An exposed methionine, flanked on its helix by a valine, a glutamate and a glutamine, marked the centre of the binding site on the target, a LysM domain-containing protein from the Closterium peracerosum-strigosum-littorale complex. All structures and binding effects described here were computed, not measured in a laboratory.

Target sequence: MWPFGNPEKPQALPLRHEGGRSYYDVQLGDNLTKIAGQLGSTVEILMQANALRSDLLRPGQSLWVPRTYTIAKGDTLYAIAREHDTTVDAIMQINNIQDANLIHTGDIILLP

Starting minibinder, 73 residues: SLSPEEHARLRRNAKRLLRQARRRLEAAGIMSEEEIDELARKYDREISSAESGISAFIAGLEIRKIVNERISQ

Folding the sequences together gives this model.
């Protein structure tokens, strides 16, 4: 058994699952860049999903860890909503989309 | 804290949000080209003069929110 840890193996962050969403409770010593990397996410996605106004995080702060989807050619919000067990309205609301037909290939959207 | 590279990426992504917002306003036809240019220049200056990539990205999210609200009316 290796007593000094194994830095090559990424550690999965403990996520709390509530109401169909995943949350990360910020720990002492966390920073936004490290958390984003460990989640396979980005600082941009976490800032957008949580309305963050700085990279300062407080221990005990709860961060929504959203699922995301990259819009592909031929996608519709209807098909995406069905495939991911959600609604067009929910997707539109969380992404501030006003017209379900105005999505562009390559856009990254949050899934509720 | 974020690295200089991460700050630069946040600035680039803020400018991407601004370009997307401009395209949405142009497609919506709810304001003149001159009004769109003025709004875009305002936010381009705010993004470019921001103290950090964080502040720049927040400005990008603000213009996206404003455009969403204007189009919904």
């Amino acid at each position: 058994m290796w007593p000094f840890g194994n830095p090559e193996k990424p550690q999965a962050l403990p996520l709390r699952h509530e109401g169909g969403r995943s949350y990360y409770d910020v720990q002492l010593g966390d920073n936004l860049t490290k958390i984003a990397g460990q989640l396979g996410s980005t600082v941009e996605i976490l800032m957008q999903a949580n309305a963050l106004r700085s990279d300062l995080l407080r221990p005990g702060q709860s961060l929504w860890v959203p699922r995301t989807y990259t819009i592909a050619k031929g996608d519709t919000l209807y098909a995406i909503a069905r495939e991911h067990d959600t609604t067009v309205d929910a997707i539109m609301q969380i992404n501030n989309i006003q017209d379900a037909n105005l999505i562009h290939t390559g856009d990254i959207i949050l899934l509720p | 804290s974020l690295s200089p590279e991460e700050h630069a990426r946040l600035r680039r992504n803020a400018k991407r949000l601004l370009r997307q917002a401009r395209r949405r306003l142009e497609a919506a036809g709810i304001m003149s080209e001159e009004e769109i240019d003025e709004l875009a220049r305002k936010y381009d200056r705010e993004i470019s003069s921001a103290e950090s990539g964080i502040s720049a990205f927040i400005a990008g999210l603000e213009i996206r929110k404003i455009v969403n609200e204007r189009i919904s009316q």

From its third helix, the binder surrounded target Met47 with Ile54, Phe57 and Ile58. From its first, it engaged target Glu44 with Arg9, Leu10 and Asn13. Each variant carried mutations in the template, meaning the best binder so far, initially this one.

The variant with L2K, I54L and F57I was predicted to diminish binding sharply. Binder Leu2 had rested on target Asp55, while binder Ile54 and Phe57 had covered target Met47 and nearby residues. No reliable complex emerged, so the loss could not be traced to either the reshaped hydrophobic surface or the new charge.

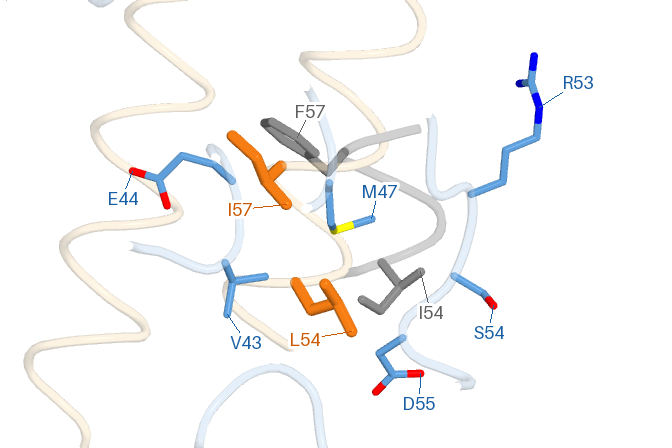
Binder I54L and F57I near target Glu44, Met47 and Asp55, with old side chains gray, new ones orange and target residues blue. Here and below, any dashes link polar atoms that lie close in one sampled model; the description keeps to bonds found in a majority of the models.

Pairing I54R with R64N also greatly diminished predicted binding. Binder Ile54 had fitted against target Met47, Ser54 and Asp55, whereas binder Arg64 only grazed target Gln48. A long, charged arginine may have suited the snug site poorly, although the variant's placement was uncertain.

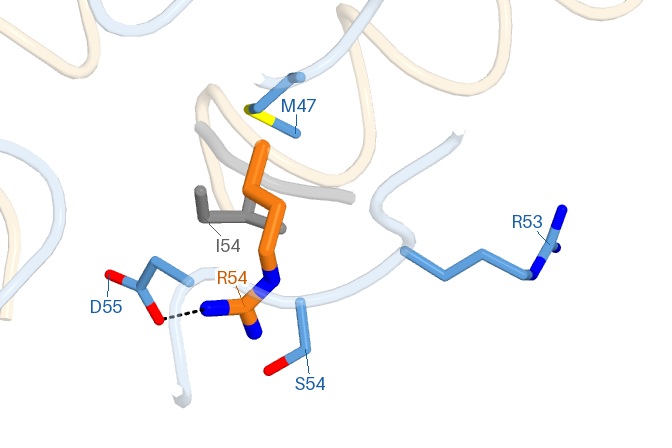
Binder I54R beside target Met47, Ser54 and Asp55.

E6K with R64L was expected to diminish binding severely. The first mutation reversed the charge of a glutamate that had hydrogen-bonded to target Thr33, and lysine cannot accept such a bond. With no dependable structure, its effect could not be separated from that of R64L.

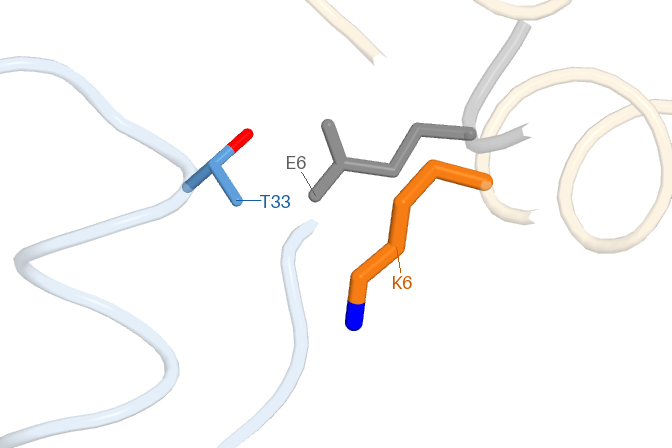
Binder E6K beside target Thr33.

N13K alone strongly diminished modelled binding. Binder Asn13 had donated a hydrogen bond to target Glu44. Lysine could in principle pair with that carboxylate, yet no convincing pose formed, suggesting that the reach of a short amide mattered more than added charge.

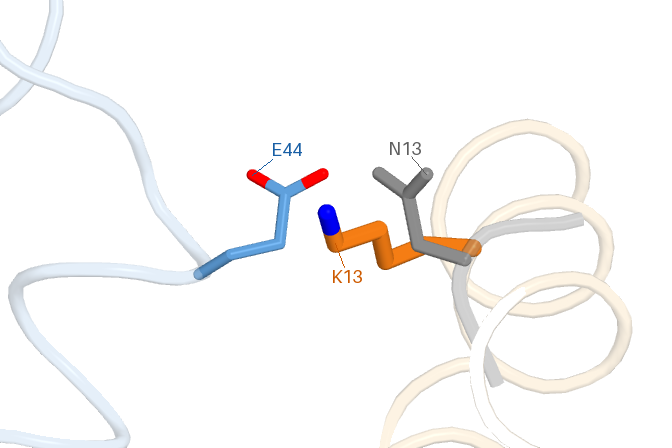
Binder N13K beside target Glu44.

Together, E6D and I54N were predicted to diminish binding substantially. Aspartate shortened the side chain that had reached target Thr33, and asparagine put a polar group where isoleucine had covered target Met47. Either could have unsettled the complex, whose geometry was left unclear.

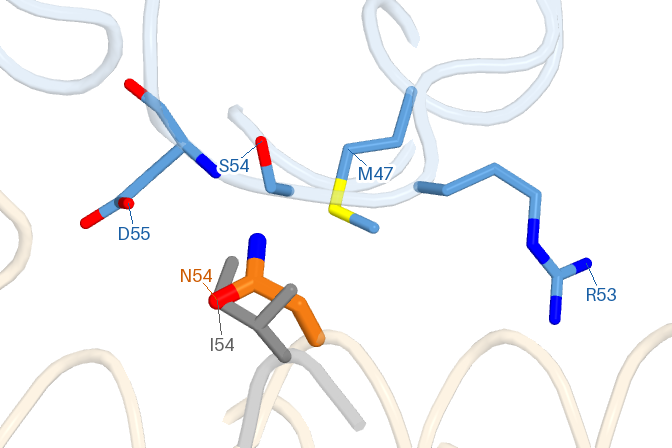
Binder I54N near target Met47, Ser54 and Asp55.

The single mutation F57L diminished computed binding by a wide margin. The aromatic ring had lain across target Glu44 and Met47, and without it the binder could not be placed reliably. Leucine kept the hydrophobic character but probably lacked the breadth to cover both residues.

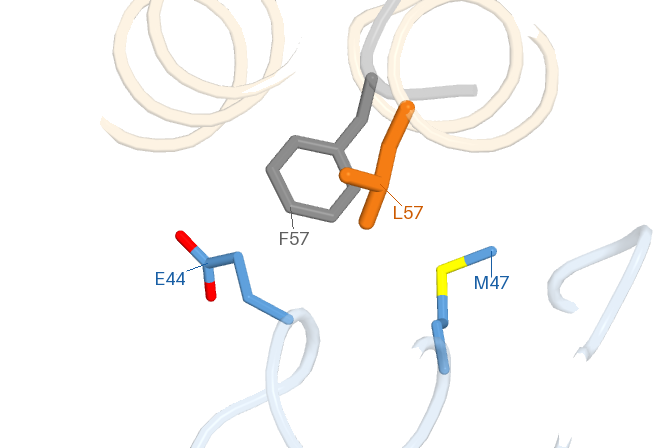
Binder F57L beside target Glu44 and Met47.

Combining R64Q and N68D was predicted to diminish binding. Binder Asn68 had touched target Asn96 and Gln98 and hydrogen-bonded to the backbone of the former. Aspartate lacks the amide's donor group, a possible cause, but the mutations were not separated and the new contacts were uncertain.

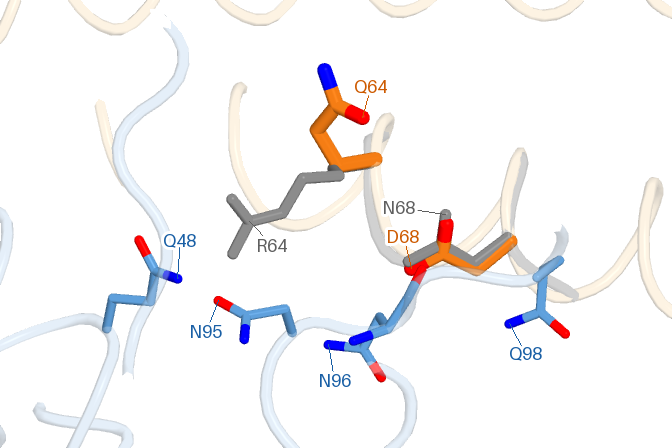
Binder N68D and R64Q, overlaid on the template's pose, near target Gln48, Asn96 and Gln98.

With E6R, R64N and S72T, predicted binding was heavily diminished. Binder Glu6 had bonded to target Thr33, and binder Ser72 had leaned on target Gln98. No trustworthy pose remained. As with E6K, charge reversal was a plausible contributor, though again it came with a mutation of binder Arg64.

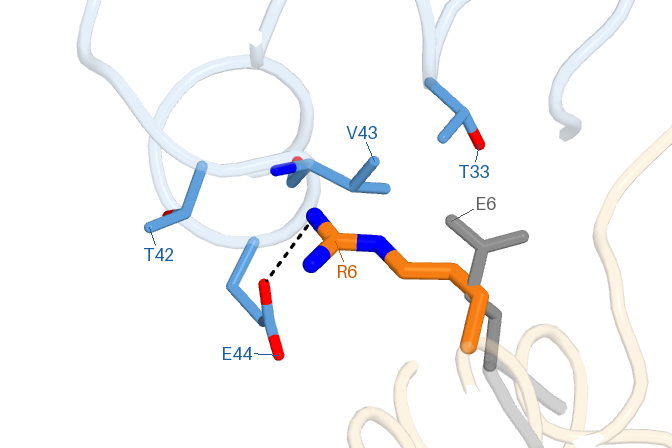
Binder E6R near target Thr33, Thr42 and Glu44.

The combination of N13Q, I58S and K65S diminished expected binding. It lengthened the amide that had bonded to target Glu44 and introduced a hydroxyl where isoleucine had met target Met47 and Arg53. Binder Lys65 had no lasting partner, making the other mutations likelier causes, but the structure was too uncertain to tell.

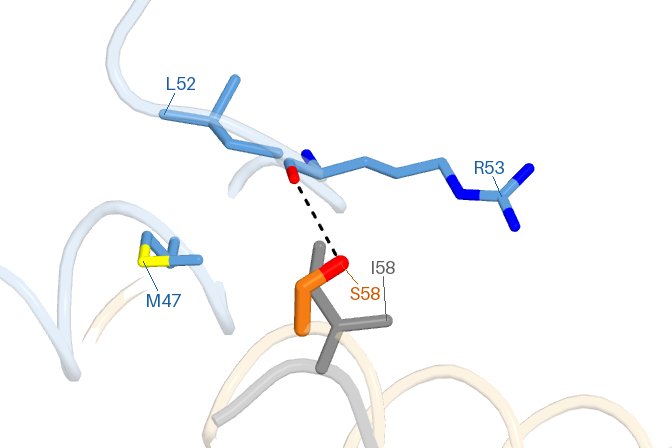
Binder I58S near target Met47, Leu52 and Arg53.

A variant bearing L2I, E6Q and S72D was predicted to diminish binding. The original side chains had contacted target Asp55, Thr33 and Gln98, respectively, around the rim of the site. Their replacements could not be positioned with confidence, leaving the loss unexplained.

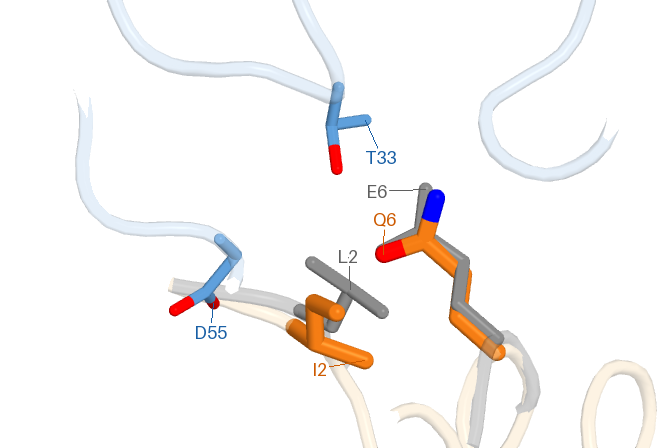
Binder L2I and E6Q, overlaid on the template's pose, near target Thr33 and Asp55.

R9M, I58L and I71M together diminished modelled binding drastically. Methionine could not maintain the salt bridge from binder Arg9 to target Glu44, and leucine changed the branching next to target Met47. Binder Ile71 had merely brushed target Gln98. No well-defined complex was available to distinguish these effects.

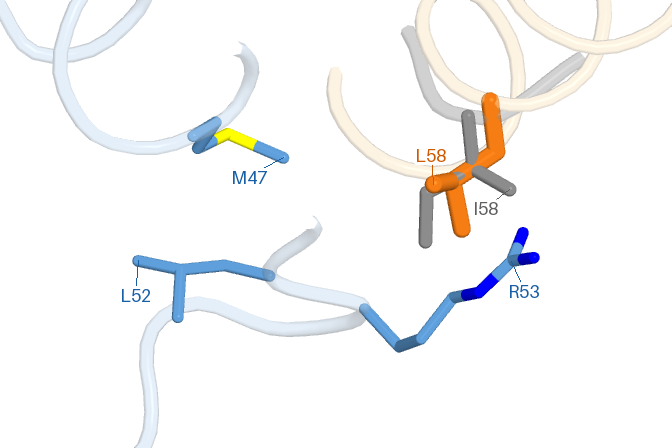
Binder I58L near target Met47, Leu52 and Arg53.

I58A alone was predicted to boost binding, and this variant became the template. Alanine kept the contact with target Arg53 but gave up target Met47, which binder Leu61 now reached. Removing bulk may have let the helix settle more favorably, outweighing the lost hydrogen bond from binder Glu6 to target Thr33 and the lost contact between binder Ser72 and target Gln98.

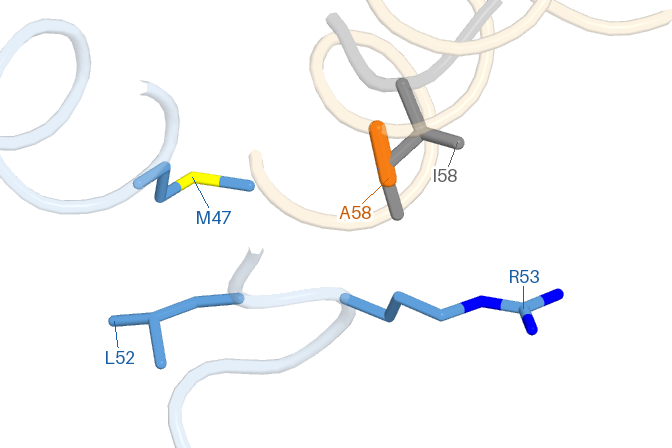
Binder I58A near target Met47, Leu52 and Arg53.

Adding L2M and A58M greatly diminished predicted binding. Binder residue 2 moved from skimming target Thr33 to lying against target Val43, and binder Met58 touched target Met47 as well as Arg53. These added contacts did not explain the loss, although renewed bulk at position 58 may have undone the fit that alanine allowed.

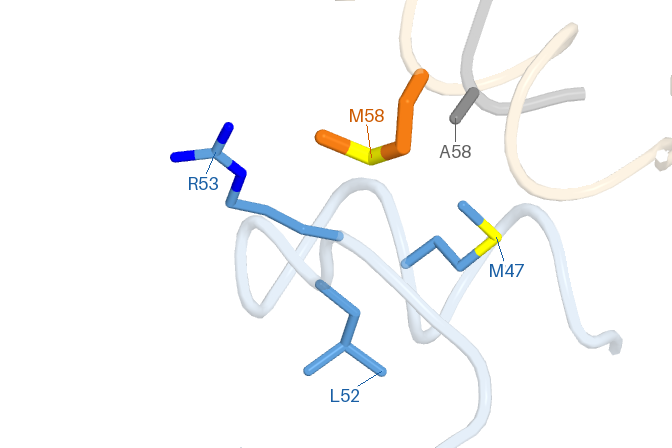
Binder A58M near target Met47, Leu52 and Arg53.

L2K with K65Q boosted computed binding, and both were carried forward. Binder Lys2 made no persistent contact where leucine had skimmed target Thr33, and the previously unengaged position 65 now lightly touched target Arg53. The benefit may have been indirect, since binder Glu6 regained its bond to target Thr33 and binder Ile54 reached target Val43. L2K was thus probably not the main liability in the first variant.

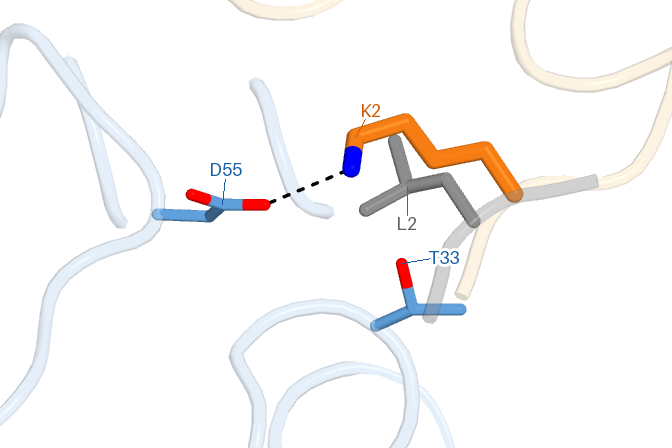
Binder L2K near target Thr33 and Asp55.

Introducing R24Q, I54V and I66Q was predicted to boost binding, giving a new template. Binder Gln24 retained arginine's contact with target Gln98 and added a hydrogen bond to the backbone of target Asn96. Binder Val54 released target Val43 but stayed against Met47, Ser54 and Asp55, while binder position 66 remained unengaged. Elsewhere, binder Arg23 met target His104, binder Arg64 met target Gln48, and binder Glu62 formed a salt bridge with target Arg53. No single mutation could be credited.

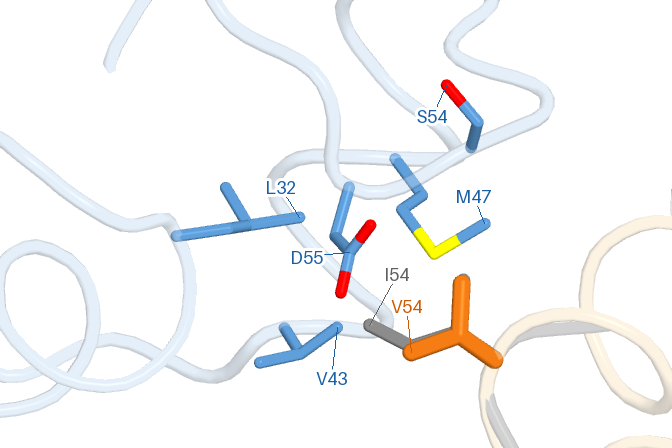
Binder I54V near target Val43, Met47, Ser54 and Asp55.

R9A on its own diminished predicted binding. The salt bridge to target Glu44 gave way to a glancing contact from alanine, suggesting that the charge pair had helped anchor the first helix.

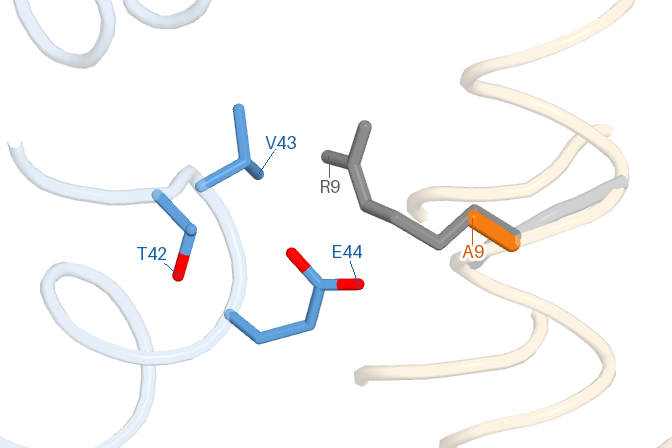
Binder R9A near target Thr42, Val43 and Glu44.

The best design therefore kept Arg9 and carried L2K, R24Q, I54V, I58A, K65Q and I66Q. Together these were predicted to boost binding greatly over the start, with a confidently modelled interface.

Final sequence: SKSPEEHARLRRNAKRLLRQARRQLEAAGIMSEEEIDELARKYDREISSAESGVSAFAAGLEIRQQVNERISQ

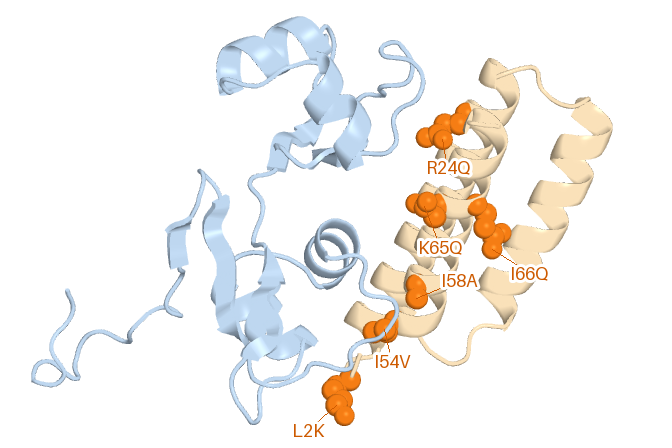
The final complex, with the target pale blue, the binder pale orange and side chains that differ from the start as orange spheres.

Overall, the predictions favored a closely sized hydrophobic surface around target Met47: aromatic Phe57, a β-branched residue such as valine at binder position 54, and alanine at 58 alongside Leu61. At target Glu44, they favored a salt bridge from binder Arg9 and a hydrogen bond from the short amide of Asn13, with Leu10 packed nearby. Polar contacts lined the rim in the best design, though none was tested alone: binder Glu6, Gln20, Gln24, Glu62 and Asn68 paired with target Thr33, Asp107, the Asn96 backbone, Arg53 and Gln98, respectively.

Single mutations in the binder argued against leucine at 57, lysine at 13 and alanine at 9. Combined mutations argued, less directly, against replacing Glu6, placing polar or charged residues at 54, or keeping bulk at 58, where the predictions preferred a small nonpolar side chain even though it touched less of the target.